The target was a cupin type-2 domain-containing protein from Teratosphaeriaceae.

Target sequence: MGNLMSATRRGSSASKSKGPEAVCLSQSDIKALPKEGYNDRDHGRVSWKTLFSSDRTPTSALTAGIATAPPRREGQPTSFGGHLALHRHAHAEIYFVIKGEGIVNVEMMEHRVQAGSVVFIPGNASHAVRNESLTEELVWHYCFAADSFKDIKYRFAND

Starting binder sequence: MKVRKFRMTAEEAERVYERLKERRRRLGRPASLWMTGYPDDDDDDDMYFVLVYELTDDEIRFILENFEVELV

A model of the two together, with the target as the first chain:
Amino acid sequence: MGNLMSATRRGSSASKSKGPEAVCLSQSDIKALPKEGYNDRDHGRVSWKTLFSSDRTPTSALTAGIATAPPRREGQPTSFGGHLALHRHAHAEIYFVIKGEGIVNVEMMEHRVQAGSVVFIPGNASHAVRNESLTEELVWHYCFAADSFKDIKYRFAND
Amino acid sequence: MKVRKFRMTAEEAERVYERLKERRRRLGRPASLWMTGYPDDDDDDDMYFVLVYELTDDEIRFILENFEVELV
């Protein structure tokens, strides 16, 4: 039986609780997750999938997901590709870039990134992401030191 | 420091970017500049909404006085 009450960690089971179990998502599990994004174009042209967040998965302490920014068109300024607009939040964050290339801005300092790059973003530091490729998506995993995504209050510079 | 949203062509956005960076360098200021944009879907393909971050009041006036842009 194990602790197969992960999605249903309700109190109805009178049997005994077990210690926490790993949560493993296959590539096909991730593919099936809903794609999220902003309706307001001023917040960016970016989408993401939430992988771990305590309001959705039986996890704590870390909130994580995978984000995608689409490429720019040739003939447009470099800065007009897919992007996440400049913002801040209290929680520190790490980006792990897995595909593509682009720029991560942290406190108005530009850091060029590509697949394999890792960026630590201090809590309350302003930051933004921009895809500068003509042909490839910029894809990165993100991770916050927080129980859930809903605990993270985004403050966009343009609000 | 302020963020402003403008409406301009992609070509004008490039000119703003380059001239504002040059102006900052001449004034001994950090040349860092962050600019993003997206098409104005309600109009021709030639117009974009452009956000420019960390502007001073002087820089806002410089942009409005020297380029073909509309403040949104």

All structures and outcomes here were computational predictions, and none was tested in an experiment.

## Mutant 1

Per the model, A10G/G37S probably lowered affinity relative to the starting design, which remained the reference (the best design so far). Gly10, in the binder's first helix, kept little of alanine's contact with target Pro77. Ser37, in the second strand, pressed against target Phe80, and the backbone hydrogen bond from binder Met35 to target Ser79 disappeared.

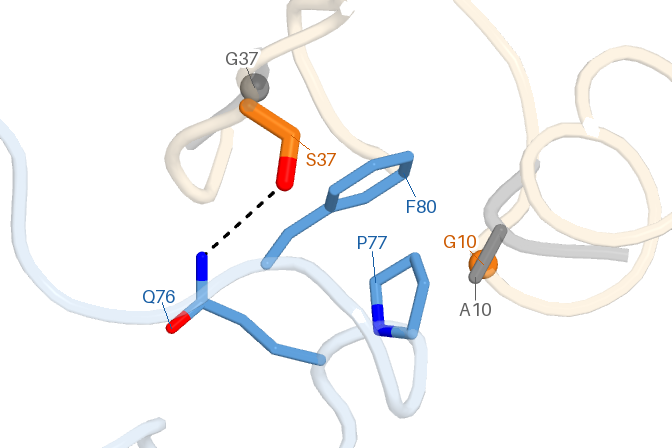
G37S and A10G near target Gln76, Pro77 and Phe80, with old side chains gray, new ones orange and target residues blue. In every panel, a dashed line is a polar contact in that particular model; only those that persist from model to model count as bonds in the text.

## Mutant 2

Modelled with the target, T36I/Y48W seemed a weaker binder. Ile36 kept threonine's contact with target His83 and reached Arg130, while Trp48, in the third strand, met target Gln76 and Phe80 as tyrosine had. Binder Glu14 left target Pro77, perhaps because the added bulk altered the fit.

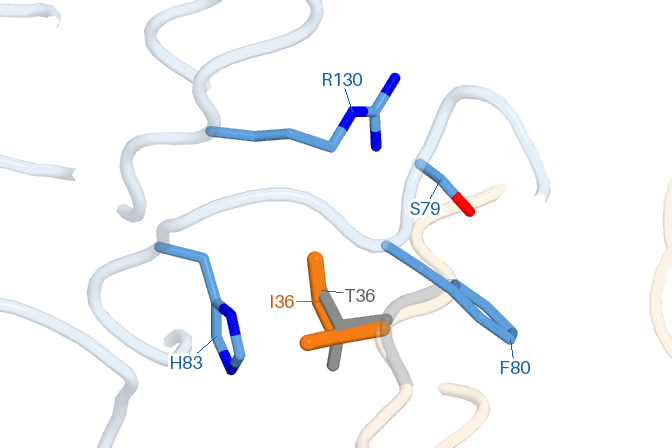
T36I beside target Ser79, Phe80, His83 and Arg130.

## Mutant 3

For S32R/L51N, predicted binding went up, making it the reference. In a binder loop, Arg32 traded serine's hydrogen bond to the backbone of target Met108 for packing against Met108 and Met109. In the third strand, Asn51 hydrogen-bonded to target Asp42, plausibly suiting that carboxylate better than leucine had. Binder Tyr53 also gained a hydrogen bond to target Asn158.

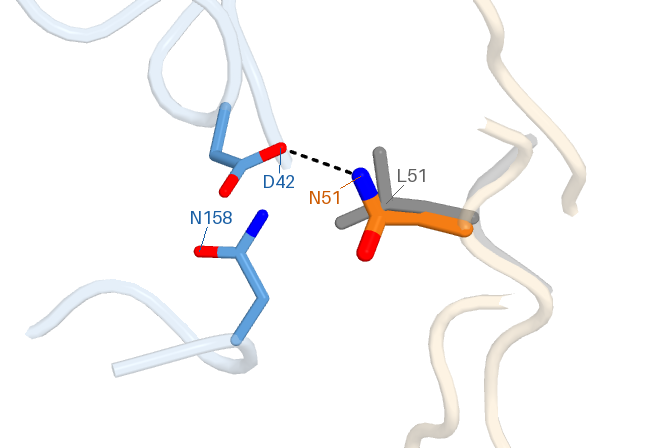
L51N beside target Asp42 and Asn158.

## Mutant 4

The model suggested that R32L/D41N boosted affinity, and both edits were carried forward. Leu32 lay against target Met108, Met109 and Glu110, a reasonable setting for a hydrophobic side chain given the methionines. Binder Asn41 gave up aspartate's salt bridge to target Arg41, so that bridge appeared dispensable. Binder Met1 also settled against target Leu86, His87 and Arg88.

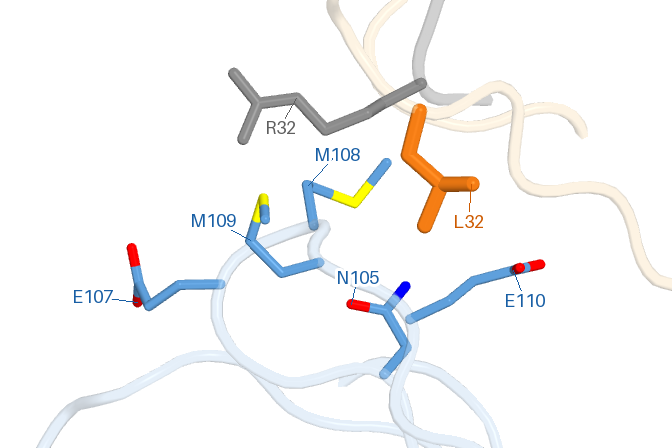
R32L near target Met108, Met109 and Glu110.

## Mutant 5

In the modelled complex, D42F/Y53F appeared a much weaker binder. Phe42, in a binder loop, replaced a salt bridge to target Arg41 with packing alone. Phe53 retained tyrosine's contacts with target Leu86 and Ala157 and touched Asn158, but lacked the hydroxyl. Binder Met1 lost its contacts, and either edit could have been responsible for the drop.

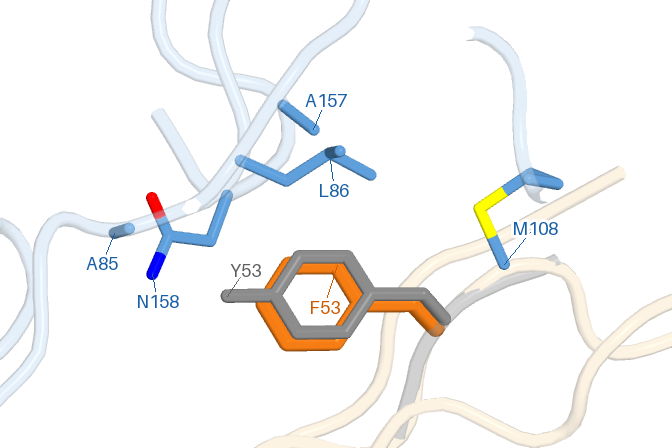
Y53F among target Leu86, Ala157 and Asn158.

## Mutant 6

The prediction for A10E/A13K was sharply reduced binding. Glu10 still touched target Pro77, but Lys13 abandoned alanine's contact with target Phe80 for Pro77 and a hydrogen bond to Ser79. Binder Met1 again came away. Long, charged side chains on this helix face probably suited the nonpolar rings poorly.

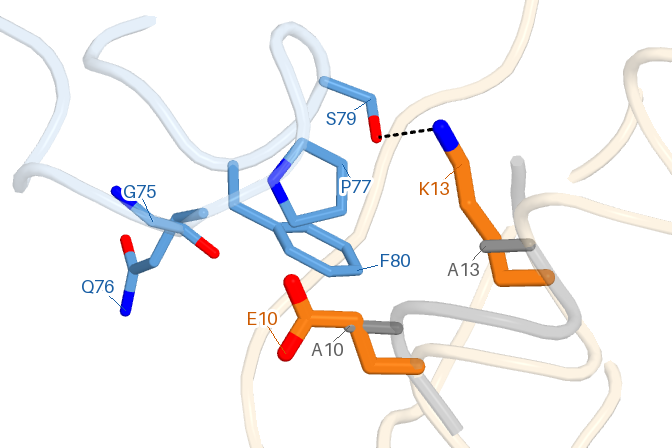
A13K and A10E facing target Pro77, Ser79 and Phe80.

## Mutant 7

According to the model, G37V/Y38D/E54Y probably cut affinity greatly. No reliable pose emerged, leaving only the old contacts to interpret. Binder Tyr38 had rested on target Arg41 and Asp42, hydrogen-bonding to the latter, and binder Glu54 on target Met108. Aspartate may have been repelled by target Asp42, or valine may have crowded the space beside target Phe80.

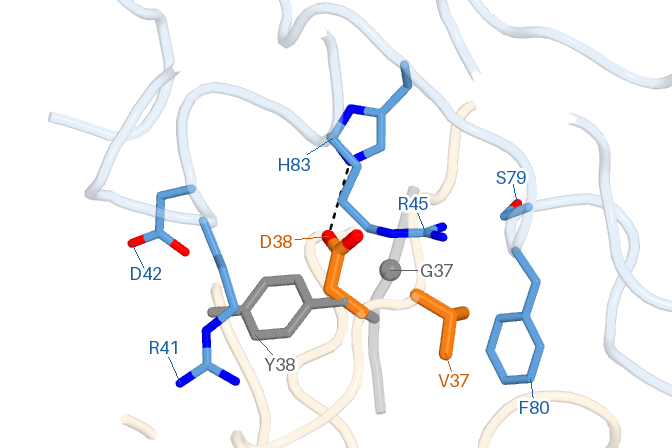
Y38D and G37V near target Arg41, Asp42, Phe80 and His83.

## Mutant 8

The W34Q/D42E variant was modelled as a weaker binder. Binder Trp34 had spread from its loop across target Ile103, Asn105, Met108, Ala128 and Arg130, whereas glutamine offered only a hydrogen bond to Asn105. Binder Met35 also lost its backbone bond to target Arg130. Glu42 formed salt bridges with target Arg41 and Arg73, so the missing indole was the likelier cause.

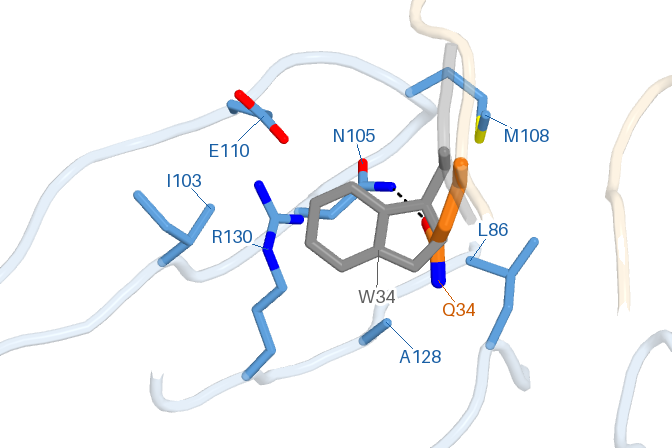
W34Q among target Ile103, Asn105, Met108, Ala128 and Arg130.

## Mutant 9

For K5R/Y48H, the computed call was that binding went down. Arg5, in the first strand, preserved lysine's salt bridge to target Asp42 but not its packing. His48 touched only target Phe80, where tyrosine had also covered Gln76 and Pro77, suggesting poorer coverage of this target loop.

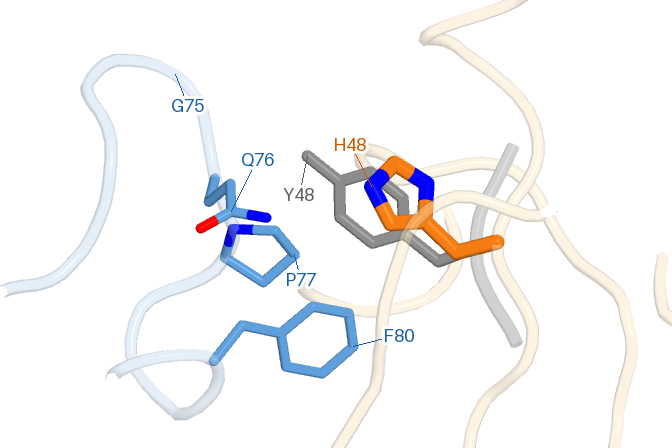
Y48H beside target Gln76, Pro77 and Phe80.

## Mutant 10

Per the model, Y48V/Y53S probably lowered affinity steeply, and the complex could not be placed reliably. The edits removed the rings that had lain against target Gln76, Pro77 and Phe80 on one side and Leu86 and Ala157 on the other. Valine and serine were presumably too short to replace them.

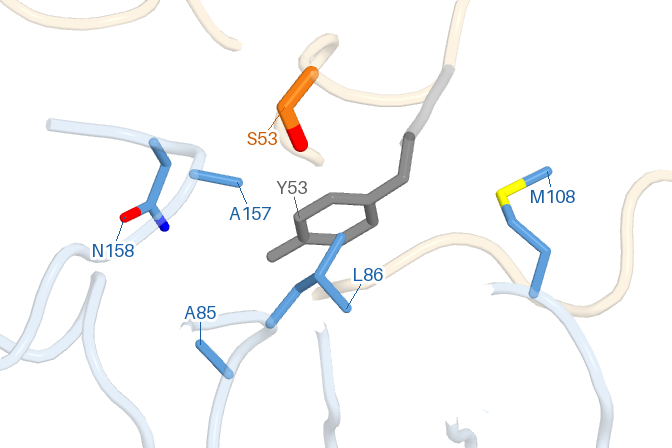
Y53S near target Leu86, Ala157 and Asn158.

## Mutant 11

Modelled with the target, A10G/T36D/E68D seemed a stronger binder, and it became the reference. Asp36 lay against target His83 as threonine had, Gly10 only grazed target Pro77, and residue 68 made no lasting contact in either form. Binder Asn51 and Tyr53 engaged target Asn158 more closely, while binder Met1 let go. A carboxylate might suit the histidine, but no edit was isolated.

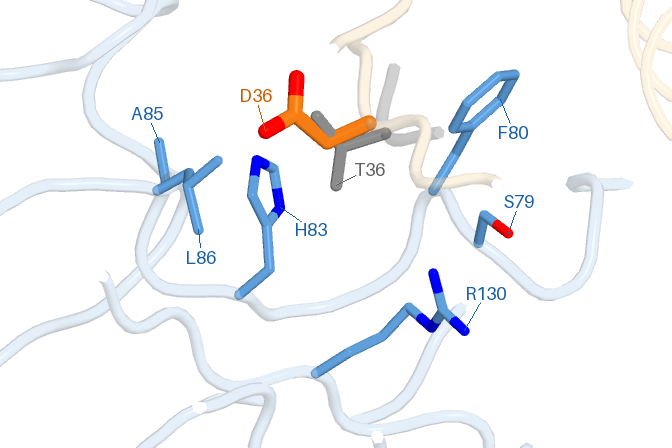
T36D near target Phe80, His83 and Arg130.

## Mutant 12

For P39A/D42E, predicted binding stayed about flat, and the reference was kept. Replacing proline freed a backbone NH, and Ala39 formed a backbone hydrogen bond to target Arg41. Binder Glu42 lost aspartate's salt bridge to that arginine and merely brushed target Arg73. The changes may have offset each other.

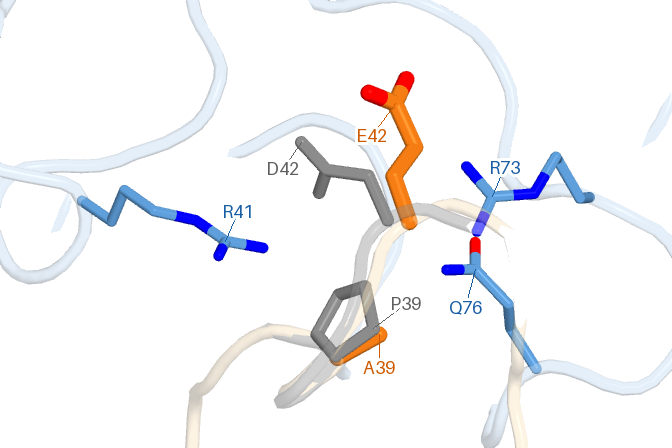
D42E and P39A near target Arg41, Arg73 and Gln76.

## Mutant 13

The model suggested that K5P/G37L greatly reduced affinity, and it gave no dependable pose. Proline removed the charge that had paired with target Asp42 and may have disrupted the binder's first strand. Leucine added bulk where glycine had skimmed target Phe80 and His83.

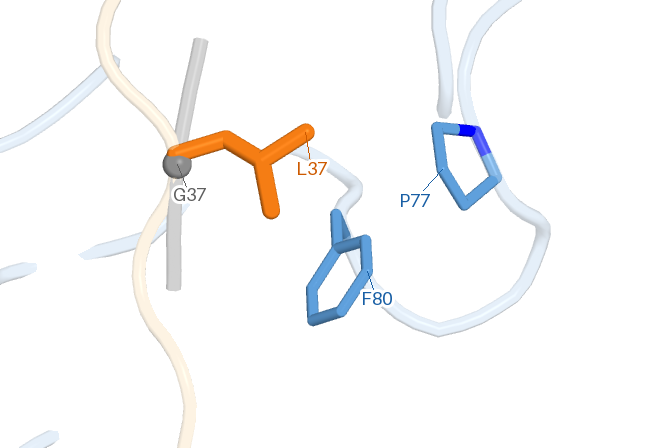
G37L near target Pro77 and Phe80.

## Mutant 14

In the modelled complex, D36P/Y38D appeared a far weaker binder, and the pose shifted. Pro36 kept contact with target His83 and added Phe80. Asp38 made backbone-mediated hydrogen bonds around target Arg41 and Asp42, tyrosine's old partners, but sat near the like charge of target Asp40. Repulsion may have contributed, as may the contacts that binder Leu32 and Trp34 lost with target Met108 and Ile103, respectively.

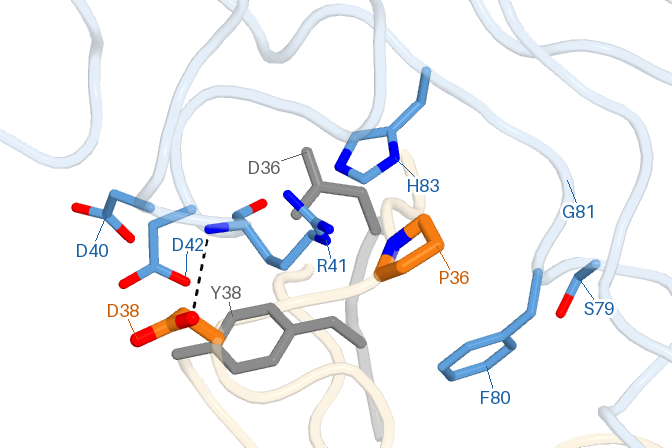
D36P and Y38D near target Asp40, Arg41, Asp42, Phe80 and His83.

## Mutant 15

The prediction for N51D/Y53W/E54H was a large fall in binding, with no trustworthy pose. Asp51 would have put a negative charge where asparagine had hydrogen-bonded to target Asp42. Trp53 lacked the hydroxyl of the tyrosine that had bonded to target Asn158, and His54 changed the contact with target Met108. Their separate effects were unknown.

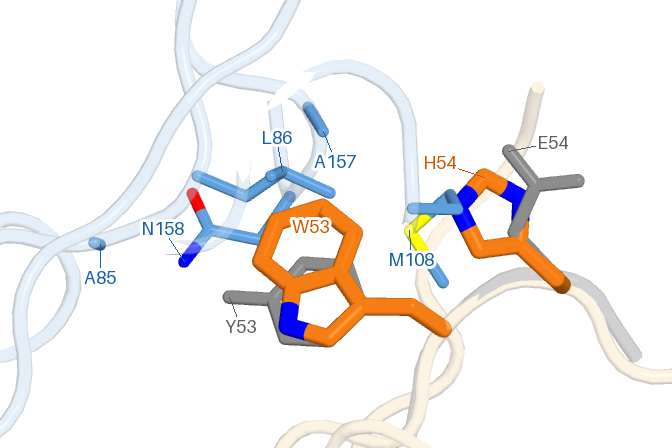
Y53W and E54H, overlaid on the reference pose, near target Leu86, Met108, Ala157 and Asn158.

## Mutant 16

According to the model, G37L/Y53I probably weakened binding severely, and the pose was again uncertain. Isoleucine could not reproduce tyrosine's flat ring against target Leu86 and Ala157 or its side-chain hydrogen bonding. Every replacement of binder Gly37 had accompanied a loss, hinting at little room near target Phe80, though none came alone.

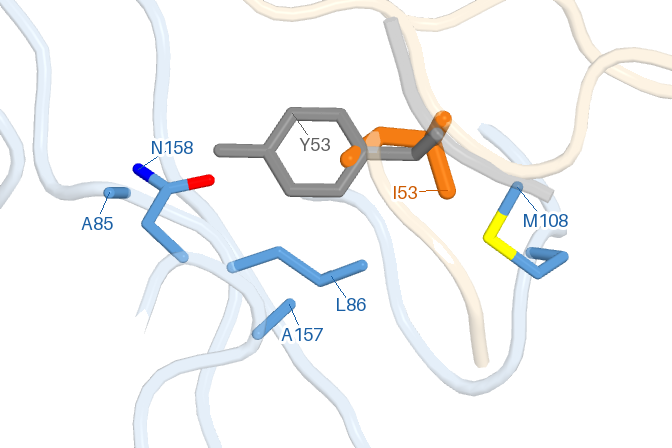
Y53I near target Leu86, Ala157 and Asn158.

## Mutant 17

The L32Y/W34F/M35Q variant was modelled as a weaker binder. Of leucine's target partners, Tyr32 kept only Met109. Phe34 reached target Leu86 but lost Ile103 and Arg130, while Gln35 touched target Phe80 and lost the backbone bond to Arg130. An aromatic ring alone did not seem to reproduce tryptophan's coverage.

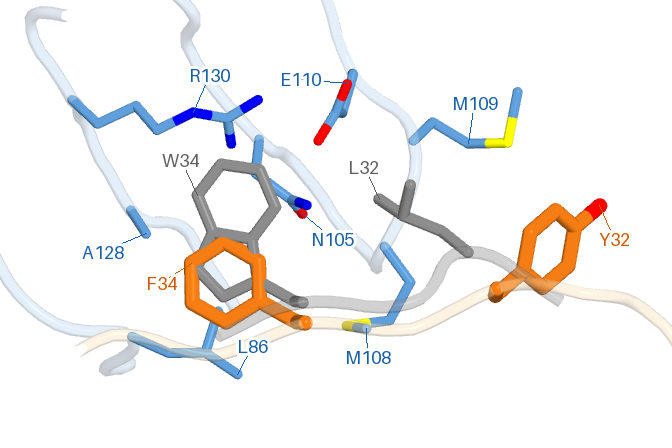
W34F and L32Y near target Leu86, Asn105, Met108, Met109 and Arg130.

## Mutant 18

For Y48E/V50I, computed binding went far down. Glu48 touched target Thr78 in place of Pro77 and Phe80, while Ile50 stayed on Phe80 as valine had. Binder Ala13 and Glu14 also left that loop, and binder Asp42 lost its salt bridge to target Arg41. Losing the aromatic ring probably loosened this region.

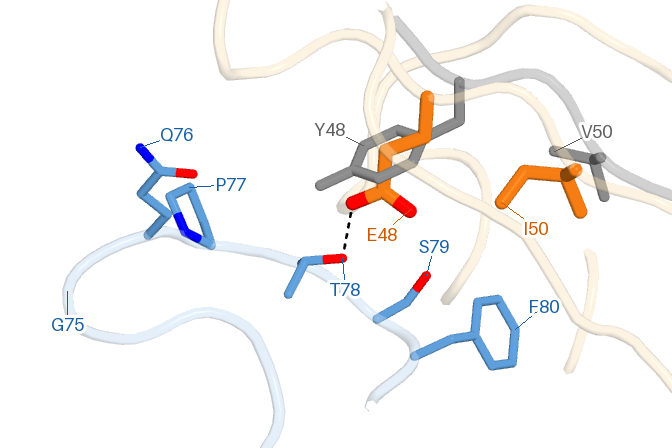
Y48E and V50I near target Pro77, Thr78 and Phe80.

## What the predictions favored

Mutant 11 was the best design overall. It carried A10G/S32L/T36D/D41N/L51N/E68D and was predicted to bind far better than the starting design, with a confidently modelled interface.

Final binder sequence: MKVRKFRMTGEEAERVYERLKERRRRLGRPALLWMDGYPDNDDDDDMYFVNVYELTDDEIRFILENFDVELV

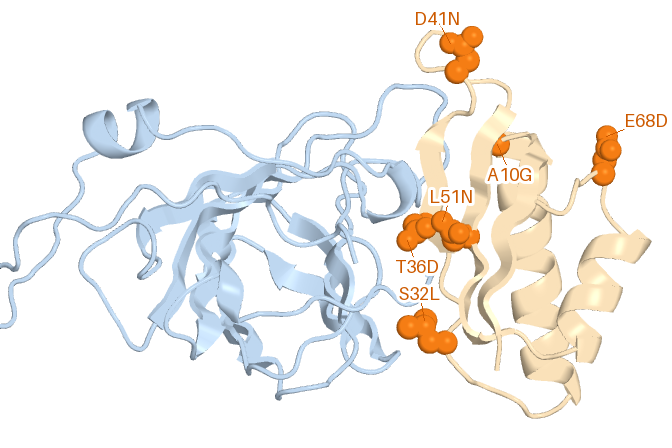
The final complex, with the target pale blue, the binder pale orange and side chains that differ from the start as orange spheres.

Because edits always came in groups, the preferences at single positions remained inferences. The predictions favored Trp34 across the target's Ile103, Asn105, Met108, Ala128 and Arg130, with Leu32 on the neighboring methionines. They favored Tyr48, Val50 and a small Ala13 around target Phe80, and Tyr53 against target Leu86, Ala157 and Asn158.

Among polar contacts, they favored binder Lys5 and Asn51 facing target Asp42, with Tyr38 alongside, and binder Asp36 beside target His83. Binder Asp42 and Asp45 paired with target Arg41 and Arg73, respectively, and the Met35 backbone bonded to target Arg130.

The predictions disfavored designs that replaced Trp34 or the tyrosines at 38, 48 and 53, even with other aromatics where those were tried. They also argued against bulk at Gly37, long charged side chains at binder positions 10 and 13, and negative charge at 38 or 51, near the target's aspartates.